An antibody Fv against a thioredoxin domain-containing protein from Gamasina mites

Target, the thioredoxin domain-containing protein, whose residues carry no prefix below: MPMFRTCFFSAISAFRRSVNAPTPLNSYRNVSVTAWRADMFTIQDENDFKEKVLKSDKPVVVNFKATWCGPCKLLTPRLEKIMDSRNSSMHFAKVDIDDNAELAMEFSIDAVPAILTFKGGKLVDKVIGSKDDDQLIALVDKLK
Starting antibody Fv, heavy chain (H:) and light chain (L:), each numbered sequentially along the chain: VH: EVQLQESGAELMKPGASVKISCKATGYTVTSHFLEWIKQRPGHSLEWIGEIYTDLGLIYYNEKVKGKVTFTADASSNTAYMQLSSLTSEDSAVYYCARGGSAFEYWGQGTTLTVSS VL: DIELTQSPATLSVTPGDSVSLSCRASQSVSDSLHWYQQKSHESPRLLIKYVSQSLSGIPSRFSGSGSGTDFTLSINSVETEDFGVYFCQQSKSQTNTFGGGTKLDIK

This is the structural model for those sequences.
Amino acid sequence: MPMFRTCFFSAISAFRRSVNAPTPLNSYRNVSVTAWRADMFTIQDENDFKEKVLKSDKPVVVNFKATWCGPCKLLTPRLEKIMDSRNSSMHFAKVDIDDNAELAMEFSIDAVPAILTFKGGKLVDKVIGSKDDDQLIALVDKLK
Amino acid sequence: EVQLQESGAELMKPGASVKISCKATGYTVTSHFLEWIKQRPGHSLEWIGEIYTDLGLIYYNEKVKGKVTFTADASSNTAYMQLSSLTSEDSAVYYCARGGSAFEYWGQGTTLTVSS
Amino acid sequence: DIELTQSPATLSVTPGDSVSLSCRASQSVSDSLHWYQQKSHESPRLLIKYVSQSLSGIPSRFSGSGSGTDFTLSINSVETEDFGVYFCQQSKSQTNTFGGGTKLDIK
């Protein structure tokens, strides 16, 4: 299967745990209608991932992506739509791999887009590359 | 139903070590964060740290570095906290709790008394 | 560490009164703020998680509000069983911290 819809990256910078700058605290989406959502969020750092994904009471669908990744720009909105109809029973988390290289390394994310699913803090599924809506729905509904 | 049962009260001498147990029923203790919390008489709650055994994650409060060690045993579904080099400041009630970000399920507490 | 300051330290009320307990964080904890009740000789009991989320089995007279650094636990029409100490806890940082507590006494 050709991997033309997958963006590869090097995670070597993830070995550098140098903390020279404060953690960004205010990464709200600039969407006038959806100013705040507890069920859909962007992961800020490793502790944010621990709190919102690993310690979540609800299943979490996690989309690893990057701003330079063309296929990510197509997948993320489709996944948001699928997750919006399920927002009472599960969460949707987005992880930019350039902001969270250590998480990408921890879960062996060497290409984006990637989708990881969690239930009870355990990894359930990991899929790499673009998927059609039927595949996404099946992936998400397995968490039910 | 989720339940956490801690070991019984301990009376210890200064300088000794003690191991407090927390047996889980209704879920697998190694597949969730387990929290440890200290409460000295008349004081607030102090978070000691947490362990998620299956993910290899252990976090200790900086204040207890070198004092505590967390382990868990999957076969008995039991978590443990060991305290070393005991002093009178270690006299407290020790709780285990199942960790979300909020702690919904708590053990009954283990009273540790360190006589000086 | 994120310090949580609770006020007042003690609050004396008549049954039927409505009260508000304050928790102030030394820096923003966003919505990662939770409330507990502890009665004498008992383990803490989770009342409210994530500022305002109710839990099954907790009376509806308990509610939470606030954001960022300033948070409130409200008890509408206090009952005699509400005696105890109330703690806030933050989970925003890697090191969880608790407030010093507010003791609720009934007069």

Every structure here is computed, and so is every effect on binding: presumably reasonable guesses from a structure prediction model, with nothing measured.

1. Trial 1 combines three substitutions: H:Tyr52→Trp in the second heavy-chain loop, L:Asp31→Phe in the first light-chain loop and L:Tyr50→Asn in the second. In the parent, H:Tyr52 hydrogen-bonds to the backbone of the target's Gly121, L:Tyr50 only grazes Glu51, and L:Asp31 has no steady contact. Per the model, the trio probably lowers affinity for the target, and by a large margin, so the parent stays. No reliable placement of the variant emerges, so there are no new contacts to read. Trp lacks the hydroxyl of Tyr, which may cost the bond to Gly121, but three changes at once leave the blame unassigned.

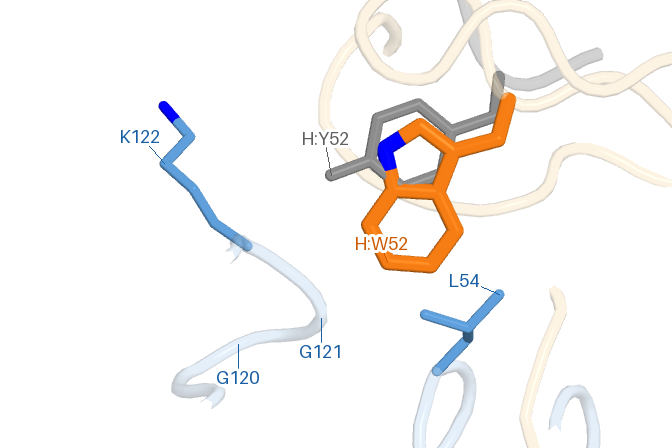
H:Tyr52→Trp in close-up, with the old side chain in gray, the new one in orange, and the target's Leu54, Gly120, Gly121 and Lys122 in blue. Each close-up shows one of several predicted models, with close polar atoms joined by dashes; the text counts only contacts that most of the models share.

2. Trial 2 takes H:Tyr52→Asn, H:Ser101→Val in the third heavy-chain loop and L:Ser91→Arg in the third light-chain loop. H:Tyr52 has its bond to the Gly121 backbone, H:Ser101 rests against the target's Glu51, and L:Ser91 hydrogen-bonds to that same Glu51. It seems that this variant binds the target far less strongly than the running best, in the model's estimate, and the parent is kept. Again the model does not settle on a trustworthy pose. Asn is much shorter than Tyr and perhaps falls short of Gly121, though the other two substitutions could matter as much.

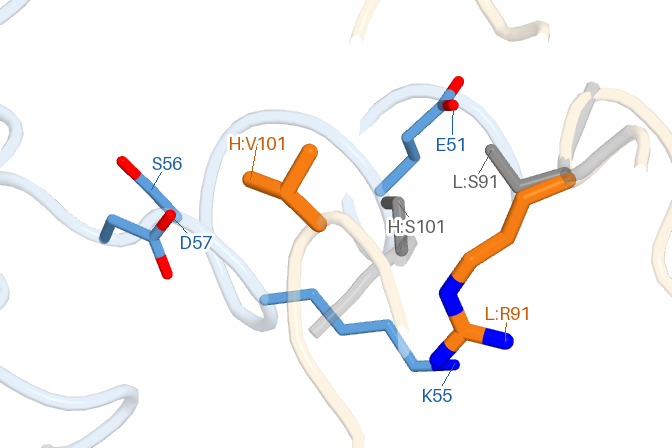
H:Ser101→Val and L:Ser91→Arg, the variant laid onto the earlier design's pose, with the target's Glu51, Lys55, Ser56 and Asp57.

3. Trial 3 goes back to H:Tyr52→Trp, now joined by H:Gly100→Asp and H:Ser101→Asn in the third heavy-chain loop. H:Gly100 makes only slight contact with the target's Lys55; H:Tyr52 and H:Ser101 are as before. With these three, the binder is predicted to hold the target far less firmly, and the parent is unchanged. The new side chains cannot be placed with confidence. An Asp near Lys55 looks reasonable on charge alone, so the contacts do not explain this result.

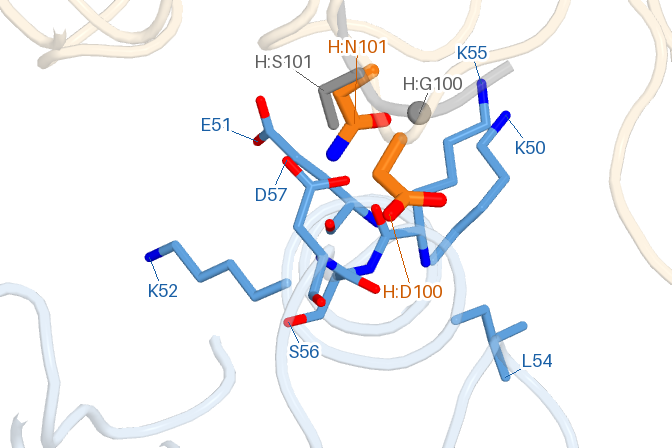
H:Gly100→Asp and H:Ser101→Asn, the variant laid onto the earlier design's pose, with the target's Lys50, Glu51, Lys52, Leu54, Lys55, Ser56 and Asp57.

4. Trial 4 works entirely in the heavy chain: H:Ser31→Tyr and H:Glu35→Ile in the first loop, H:Gly100→Tyr in the third. H:Ser31 hydrogen-bonds to the target's Lys122 and lies against it, H:Glu35 forms a salt bridge with Lys55, and H:Gly100 just brushes Lys55. It is this triple variant that is being evaluated, and the resulting binder is, by prediction, a much looser binder of the target than the running best. The parent stands, and the variant's pose is too uncertain to describe. Ile removes the negative charge that faces Lys55, a likely contributor, though not one this trial isolates.

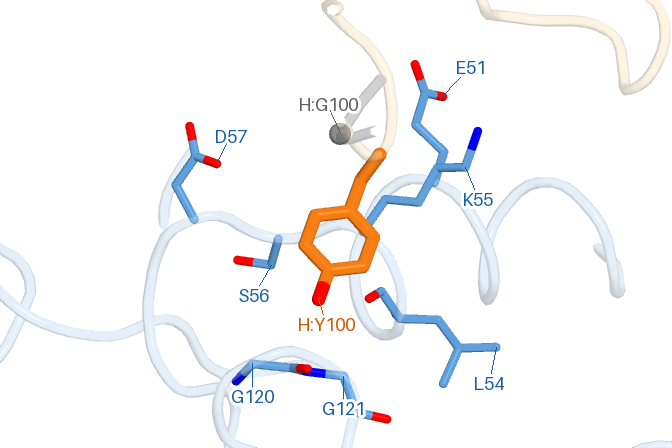
H:Gly100→Tyr, the variant laid onto the earlier design's pose, with the target's Glu51, Leu54, Lys55, Ser56, Asp57, Gly120 and Gly121.

5. Trial 5 is a single substitution, H:Phe33→Met, in the first heavy-chain loop. H:Phe33 spreads over the target's Lys50, Leu54 and Lys55. Per the model, H:Phe33→Met probably lowers affinity for the target, and strongly; the parent remains. No confident placement follows for Met33. Because nothing else changes, the loss belongs to this position. Met is greasy but has no aromatic ring, and a flat ring beside two lysines may be what is missed.

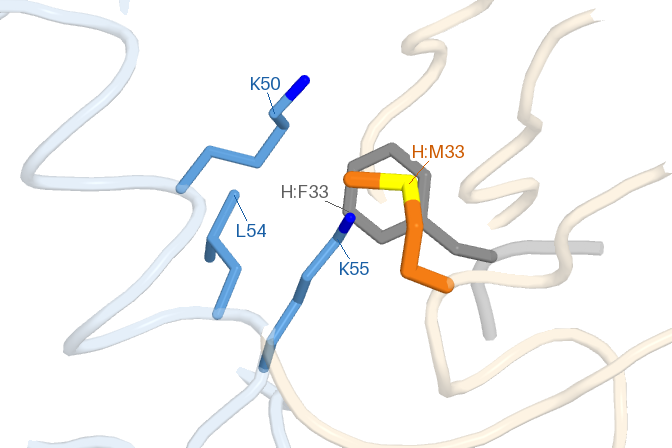
H:Phe33→Met in close-up, with the target's Lys50, Leu54 and Lys55.

6. Trial 6 brings H:Leu34→Met in the first heavy-chain loop, H:Asp54→Glu in the second, and L:Lys92→Arg in the third light-chain loop. H:Leu34 has no steady target contact, H:Asp54 makes a salt bridge with the target's Lys122, and L:Lys92 bonds through its backbone to Asn47. It seems that the triple variant binds the target more strongly than the running best, as predicted, so all three substitutions are carried forward into a new parent. The pose shifts. H:Glu54 keeps the salt bridge to Lys122, H:Met34 still touches nothing steadily, and L:Arg92 now forms a salt bridge with Asp45. That added charge pair may help, but the trial cannot separate it from its companions.

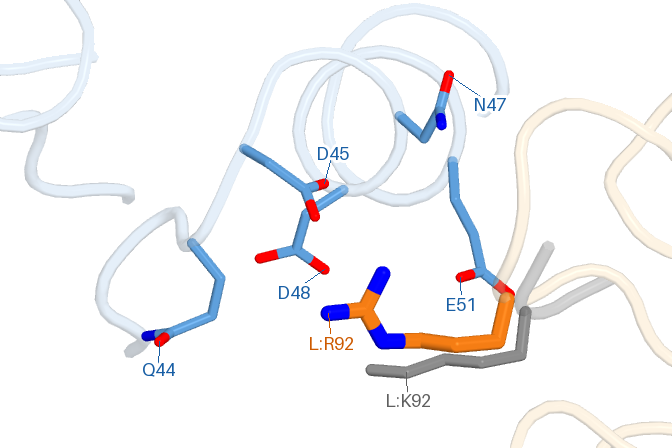
L:Lys92→Arg in close-up, with the target's Gln44, Asp45, Asn47, Asp48 and Glu51.

7. Trial 7 tests H:Phe33→Tyr, H:Tyr52→His and H:Ser101→Arg together. In the new parent H:Phe33 still covers Lys50, Leu54 and Lys55, H:Tyr52 hydrogen-bonds to the backbone of Gly120 rather than Gly121, and H:Ser101 rests on Glu51. With this set, the binder is expected to hold the target far less firmly, and the parent stays. No dependable pose comes out. Tyr33 would keep the ring but add a polar hydroxyl near Leu54, which may not suit it; equally, the fault may lie at 52 or 101.

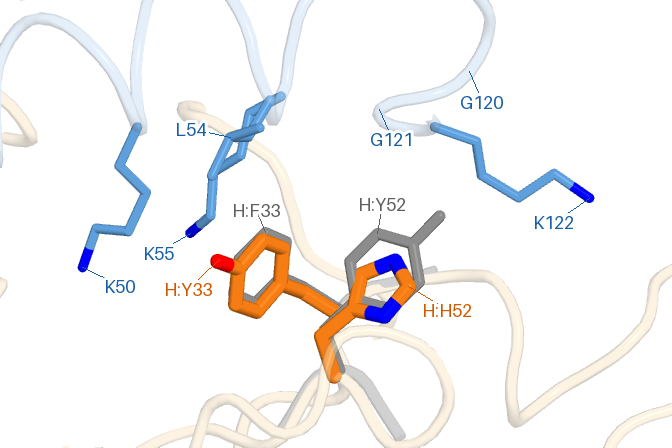
H:Phe33→Tyr and H:Tyr52→His, the variant laid onto the earlier design's pose, with the target's Lys50, Leu54, Lys55, Gly120, Gly121 and Lys122.

8. Trial 8 has H:Ser31→Asp, H:Gly100→Gln and, in the third light-chain loop, L:Gln94→Thr. All three parent residues make only slight contacts: H:Ser31 with Gly120 and Lys122, H:Gly100 with Lys55, L:Gln94 with Asn47 and Lys50. It is this combination that is being evaluated, and the resulting binder is predicted to be a much looser binder of the target than the running best. The parent is retained. This time there is a pose, and it has shifted. H:Asp31 gains a salt bridge with Lys122, but H:Glu54 loses its own to the same lysine. H:Gln100 lies against Lys55 and Asp57 and bonds through its backbone to Lys55, while L:Thr94 contacts the target as slightly as Gln did. Trading one acid for another at Lys122 probably gains little, yet the size of the drop is not explained by the contacts.

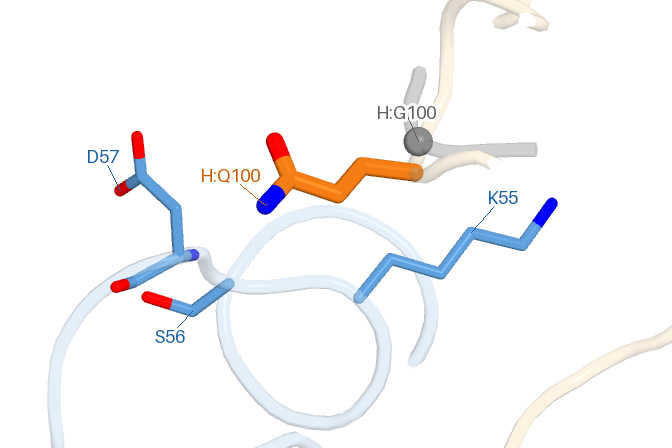
H:Gly100→Gln in close-up, with the target's Lys55, Ser56 and Asp57.

9. Trial 9 trims three side chains: H:Leu55→Ala in the second heavy-chain loop, L:Ser30→Gly in the first light-chain loop and L:Arg92→Asn in the third. H:Leu55 lightly meets the target's Leu54 and Gly121, L:Ser30 has no steady contact, and L:Arg92 holds its salt bridge with Asp45. Per the model, the three together probably lower affinity for the target by a wide margin, and the parent stays. The variant has no confident pose to inspect. Asn carries no charge, so the pairing with Asp45 is presumably lost, though the other two changes may share the blame.

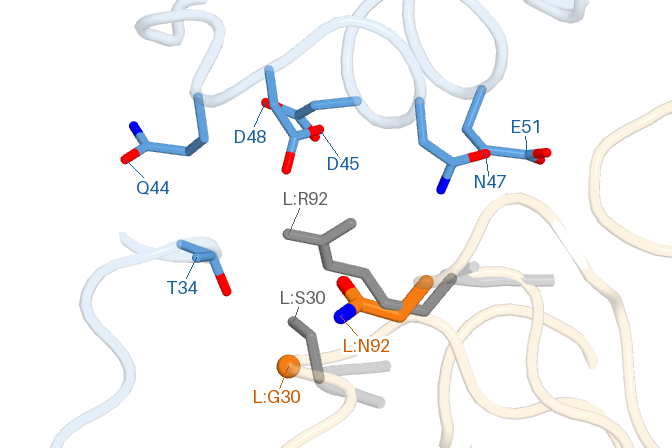
L:Arg92→Asn and L:Ser30→Gly in close-up, with the target's Thr34, Gln44, Asp45, Asn47, Asp48 and Glu51.

10. Trial 10 returns to H:Gly100→Gln, this time with H:Ala102→Gly and H:Glu104→Asp, all in the third heavy-chain loop. H:Gly100 brushes Lys55; H:Ala102 and H:Glu104 have no steady target contact. It seems that this variant binds the target far more strongly than the running best, again as a prediction, and all three substitutions join the parent. H:Gln100 now rests on Asp57, and its side chain hydrogen-bonds to the backbone of Ser56. Positions 102 and 104 still touch nothing steadily. On the light chain, L:Ser30 gains a hydrogen bond to Gln44 and L:Tyr50 one to the Glu51 backbone, while L:Ser32 and L:Ser91 lose theirs to Glu51. H:Glu50 also comes close to Glu51, a pairing of like charges. Gln offers a polar side chain where Gly has none, a plausible part of the gain, but the three changes are not separated.

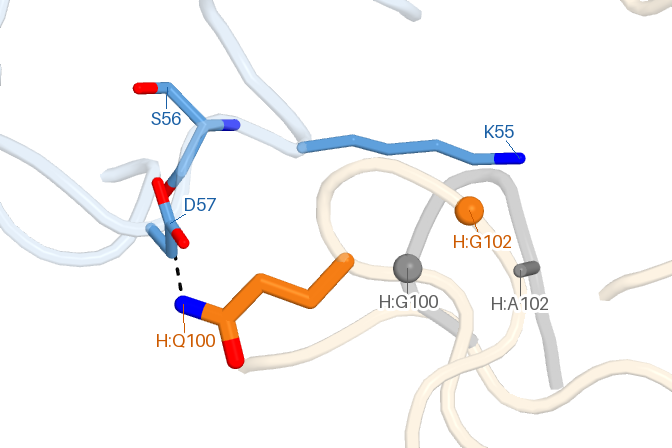
H:Gly100→Gln and H:Ala102→Gly in close-up, with the target's Lys55, Ser56 and Asp57.

11. Trial 11 is one substitution, H:Ser101→Trp, in the middle of the third heavy-chain loop. In the current parent, H:Ser101 shares a backbone-to-backbone hydrogen bond with Lys55, and its side chain bonds to the backbones of Lys55 and Asp57. With H:Ser101→Trp, the binder is predicted to hold the target more firmly, and Trp101 is carried forward. The ring system lies against Phe41, Lys52, Lys55, Ser56 and His91, and its side chain hydrogen-bonds to the backbones of Glu51 and Lys52. The backbone bond to Lys55 survives. Two light-chain contacts go: the L:Lys49 salt bridge with Asp57 and the L:Tyr50 bond to Glu51. The large aromatic surface probably more than repays them.

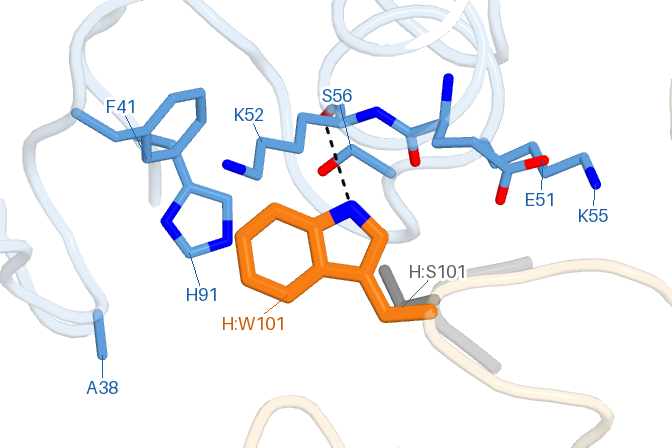
H:Ser101→Trp in close-up, with the target's Ala38, Phe41, Glu51, Lys52, Lys55, Ser56 and His91.

12. Trial 12 changes L:Ser30→Asn in the first light-chain loop. L:Ser30 hydrogen-bonds to the target's Gln44. It is L:Ser30→Asn that is being evaluated, and the resulting binder is, by prediction, about as tight a binder of the target as the running best. The parent keeps Ser30. Asn30 merely skims Gln44, and nearby L:Gln53 leaves Ala38 while L:Arg92 no longer rests on Gln44. These polar contacts at the edge are perhaps worth little each.

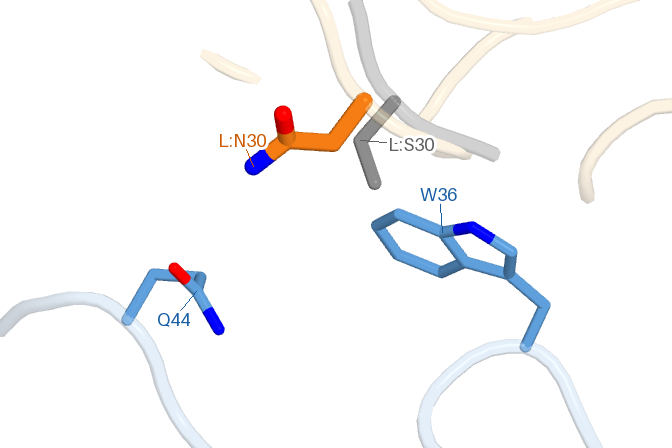
L:Ser30→Asn in close-up, with the target's Trp36 and Gln44.

13. Trial 13 is H:Gln100→Lys alone. H:Gln100 rests against the target's Asp57. Per the model, H:Gln100→Lys probably lowers affinity for the target, and greatly; Gln100 stays in the parent. The pose is no longer confident. A positive charge might seem welcome beside Asp57, but Lys55 is also close by, and repulsion from it is one possible reason.

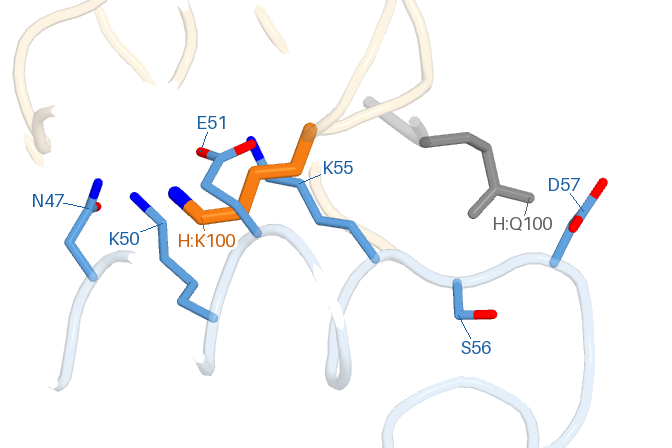
H:Gln100→Lys, the variant laid onto the earlier design's pose, with the target's Asn47, Lys50, Glu51, Lys55, Ser56 and Asp57.

14. Trial 14 joins H:Tyr52→Leu and H:Leu55→Met in the second heavy-chain loop with H:Gly99→Glu in the third. H:Tyr52 hydrogen-bonds to the Gly120 backbone, H:Leu55 lightly touches Leu54 and Gly121, and H:Gly99 scarcely reaches Lys55. It seems that the variant binds the target far less strongly than the running best, the model suggests, so the parent holds. Yet there are new contacts: H:Met55 rests on Leu54, Phe107 and Gly121, and H:Glu99 forms a salt bridge with Lys55. Against these, H:Leu52 cannot make the side-chain hydrogen bond of Tyr, and H:Glu54 loses its salt bridge with Lys122. Those losses may outweigh the gains, but no single substitution can be singled out.

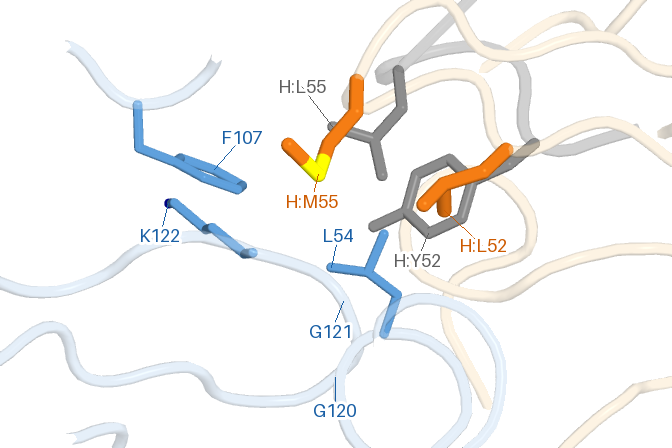
H:Leu55→Met and H:Tyr52→Leu in close-up, with the target's Leu54, Phe107, Gly120, Gly121 and Lys122.

15. Trial 15 isolates position 99 with H:Gly99→Leu. H:Gly99 has only a slight contact with Lys55. With H:Gly99→Leu, the binder is predicted to hold the target far less firmly, and Gly99 remains. Leu99 touches Lys55 no more than Gly did. The change shows nearby: H:Trp101 loses its contact with Phe41 and its bonds to the backbones of Glu51 and Lys52, while L:Lys49 regains a salt bridge with Asp57. A bulky side chain at 99 probably disturbs how Trp101 settles.

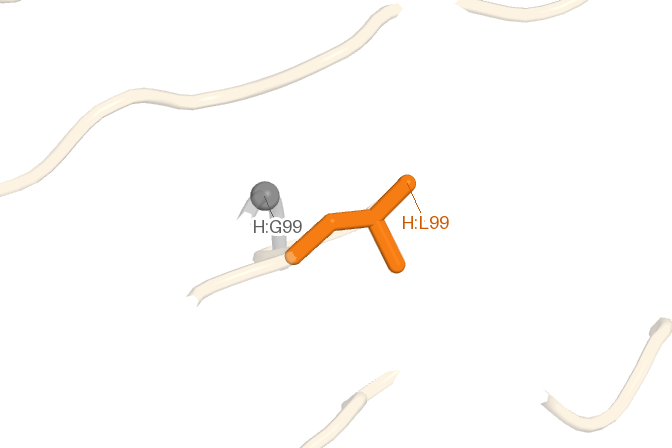
H:Gly99→Leu in close-up, with no target residue close enough to be drawn.

16. Trial 16 combines H:Leu57→Ile in the second heavy-chain loop, H:Gly99→Val in the third and L:Ser91→Tyr in the third light-chain loop. H:Leu57 grazes Leu54, H:Gly99 grazes Lys55, and L:Ser91 rests on Glu51 with a backbone bond to Asn47. It is this trio that is being evaluated, and the resulting binder is, by prediction, a much looser binder of the target than the running best. The parent stays. The three new residues keep the contacts of the old ones, but the pose shifts: H:Tyr52 loses its bond to Gly120, H:Gln100 leaves Asp57, and H:Trp101 loses its bond to the Lys52 backbone. Added bulk at 99 is again a candidate cause, not a proven one.

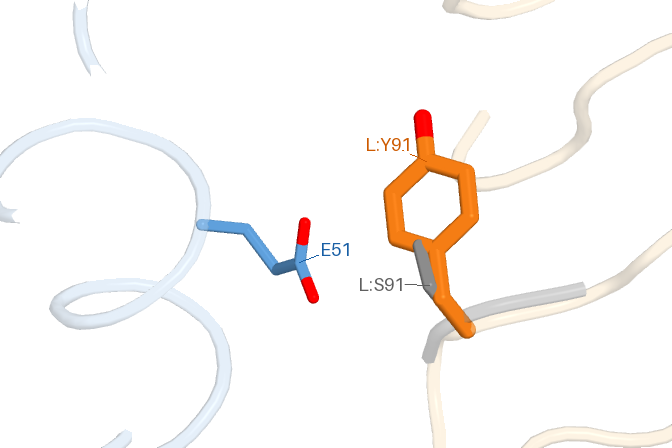
L:Ser91→Tyr in close-up, the old binder laid onto the new pose, with the target's Glu51.

17. Trial 17 makes H:Gln100→Gly, H:Trp101→Ser and L:Arg92→Asn together. H:Gln100 rests on Asp57, H:Trp101 has its broad set of contacts, and L:Arg92 lies on Gln44, pairs with Asp45 and bonds through its backbone to Asn47. Per the model, this triple substitution probably lowers affinity for the target by a large margin, and the parent is kept. H:Ser101 retains bonds to Lys55 alone, H:Gly100 only skims Lys55, and L:Asn92 keeps just the backbone bond to Asn47. H:Glu54 also loses Lys122. Much aromatic surface and a charge pair disappear together, which probably accounts for the drop without dividing it among the three.

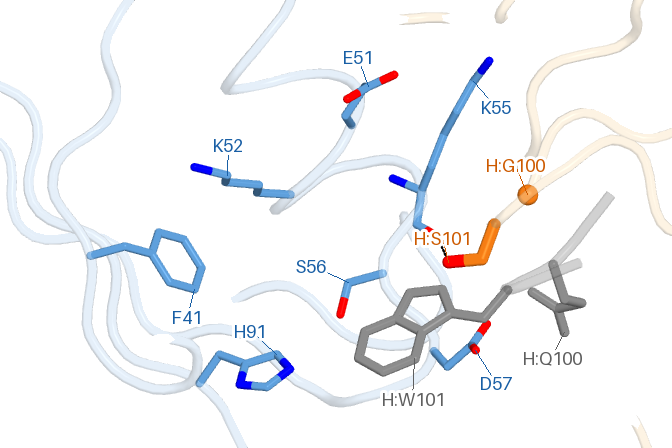
H:Trp101→Ser and H:Gln100→Gly in close-up, with the target's Phe41, Glu51, Lys52, Lys55, Ser56, Asp57 and His91.

The overall best is therefore the parent from trial 11, predicted to bind far more strongly than the start. It carries H:Leu34→Met, H:Asp54→Glu, H:Gly100→Gln, H:Ser101→Trp, H:Ala102→Gly, H:Glu104→Asp and L:Lys92→Arg: VH: EVQLQESGAELMKPGASVKISCKATGYTVTSHFMEWIKQRPGHSLEWIGEIYTELGLIYYNEKVKGKVTFTADASSNTAYMQLSSLTSEDSAVYYCARGQWGFDYWGQGTTLTVSS VL: DIELTQSPATLSVTPGDSVSLSCRASQSVSDSLHWYQQKSHESPRLLIKYVSQSLSGIPSRFSGSGSGTDFTLSINSVETEDFGVYFCQQSRSQTNTFGGGTKLDIK

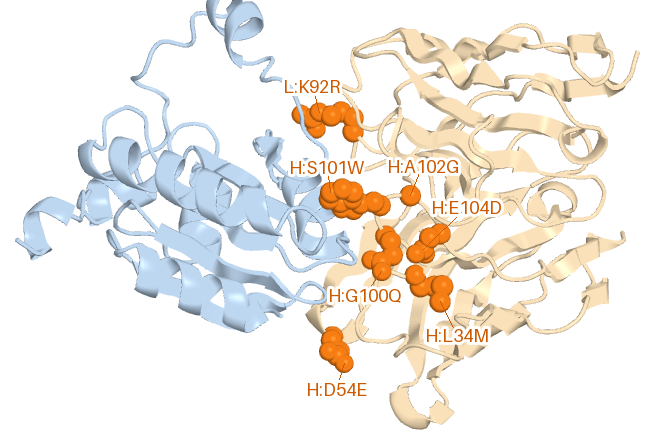
The whole final complex, target in pale blue and binder in pale orange, with the side chains that differ from the start as orange spheres.

What does this target want from a binder? The predictions favor acids facing its lysines: H:Glu35 toward Lys55, H:Glu50 toward Lys50 and Lys55, and H:Glu54 toward Lys122. Among these, only position 35 is tried without its acid, and only in company. Beside them, H:33 wants an aromatic ring, Phe as far as tested; Met alone fails.

The clearest single gain is a large aromatic at H:101, where Trp reaches Phe41 and His91. Next to it, H:99 appears to want Gly: Leu alone is costly, and Glu and Val also sit in losing combinations. At H:100, Gln suits the final design and Lys does not, although Gln also appears in one losing set. H:Tyr52 is best left alone, since Trp, Asn, His and Leu all accompany losses, never in isolation.

On the light chain, Arg at L:92 can pair with Asp45, and both sets that replace it with Asn do badly. L:30 tolerates Ser or Asn. The things to avoid, then, are bulk at H:99, a positive charge at H:100 and the loss of the ring at H:33. A new salt bridge is no guarantee either: two variants gain one and are still predicted to bind far less well.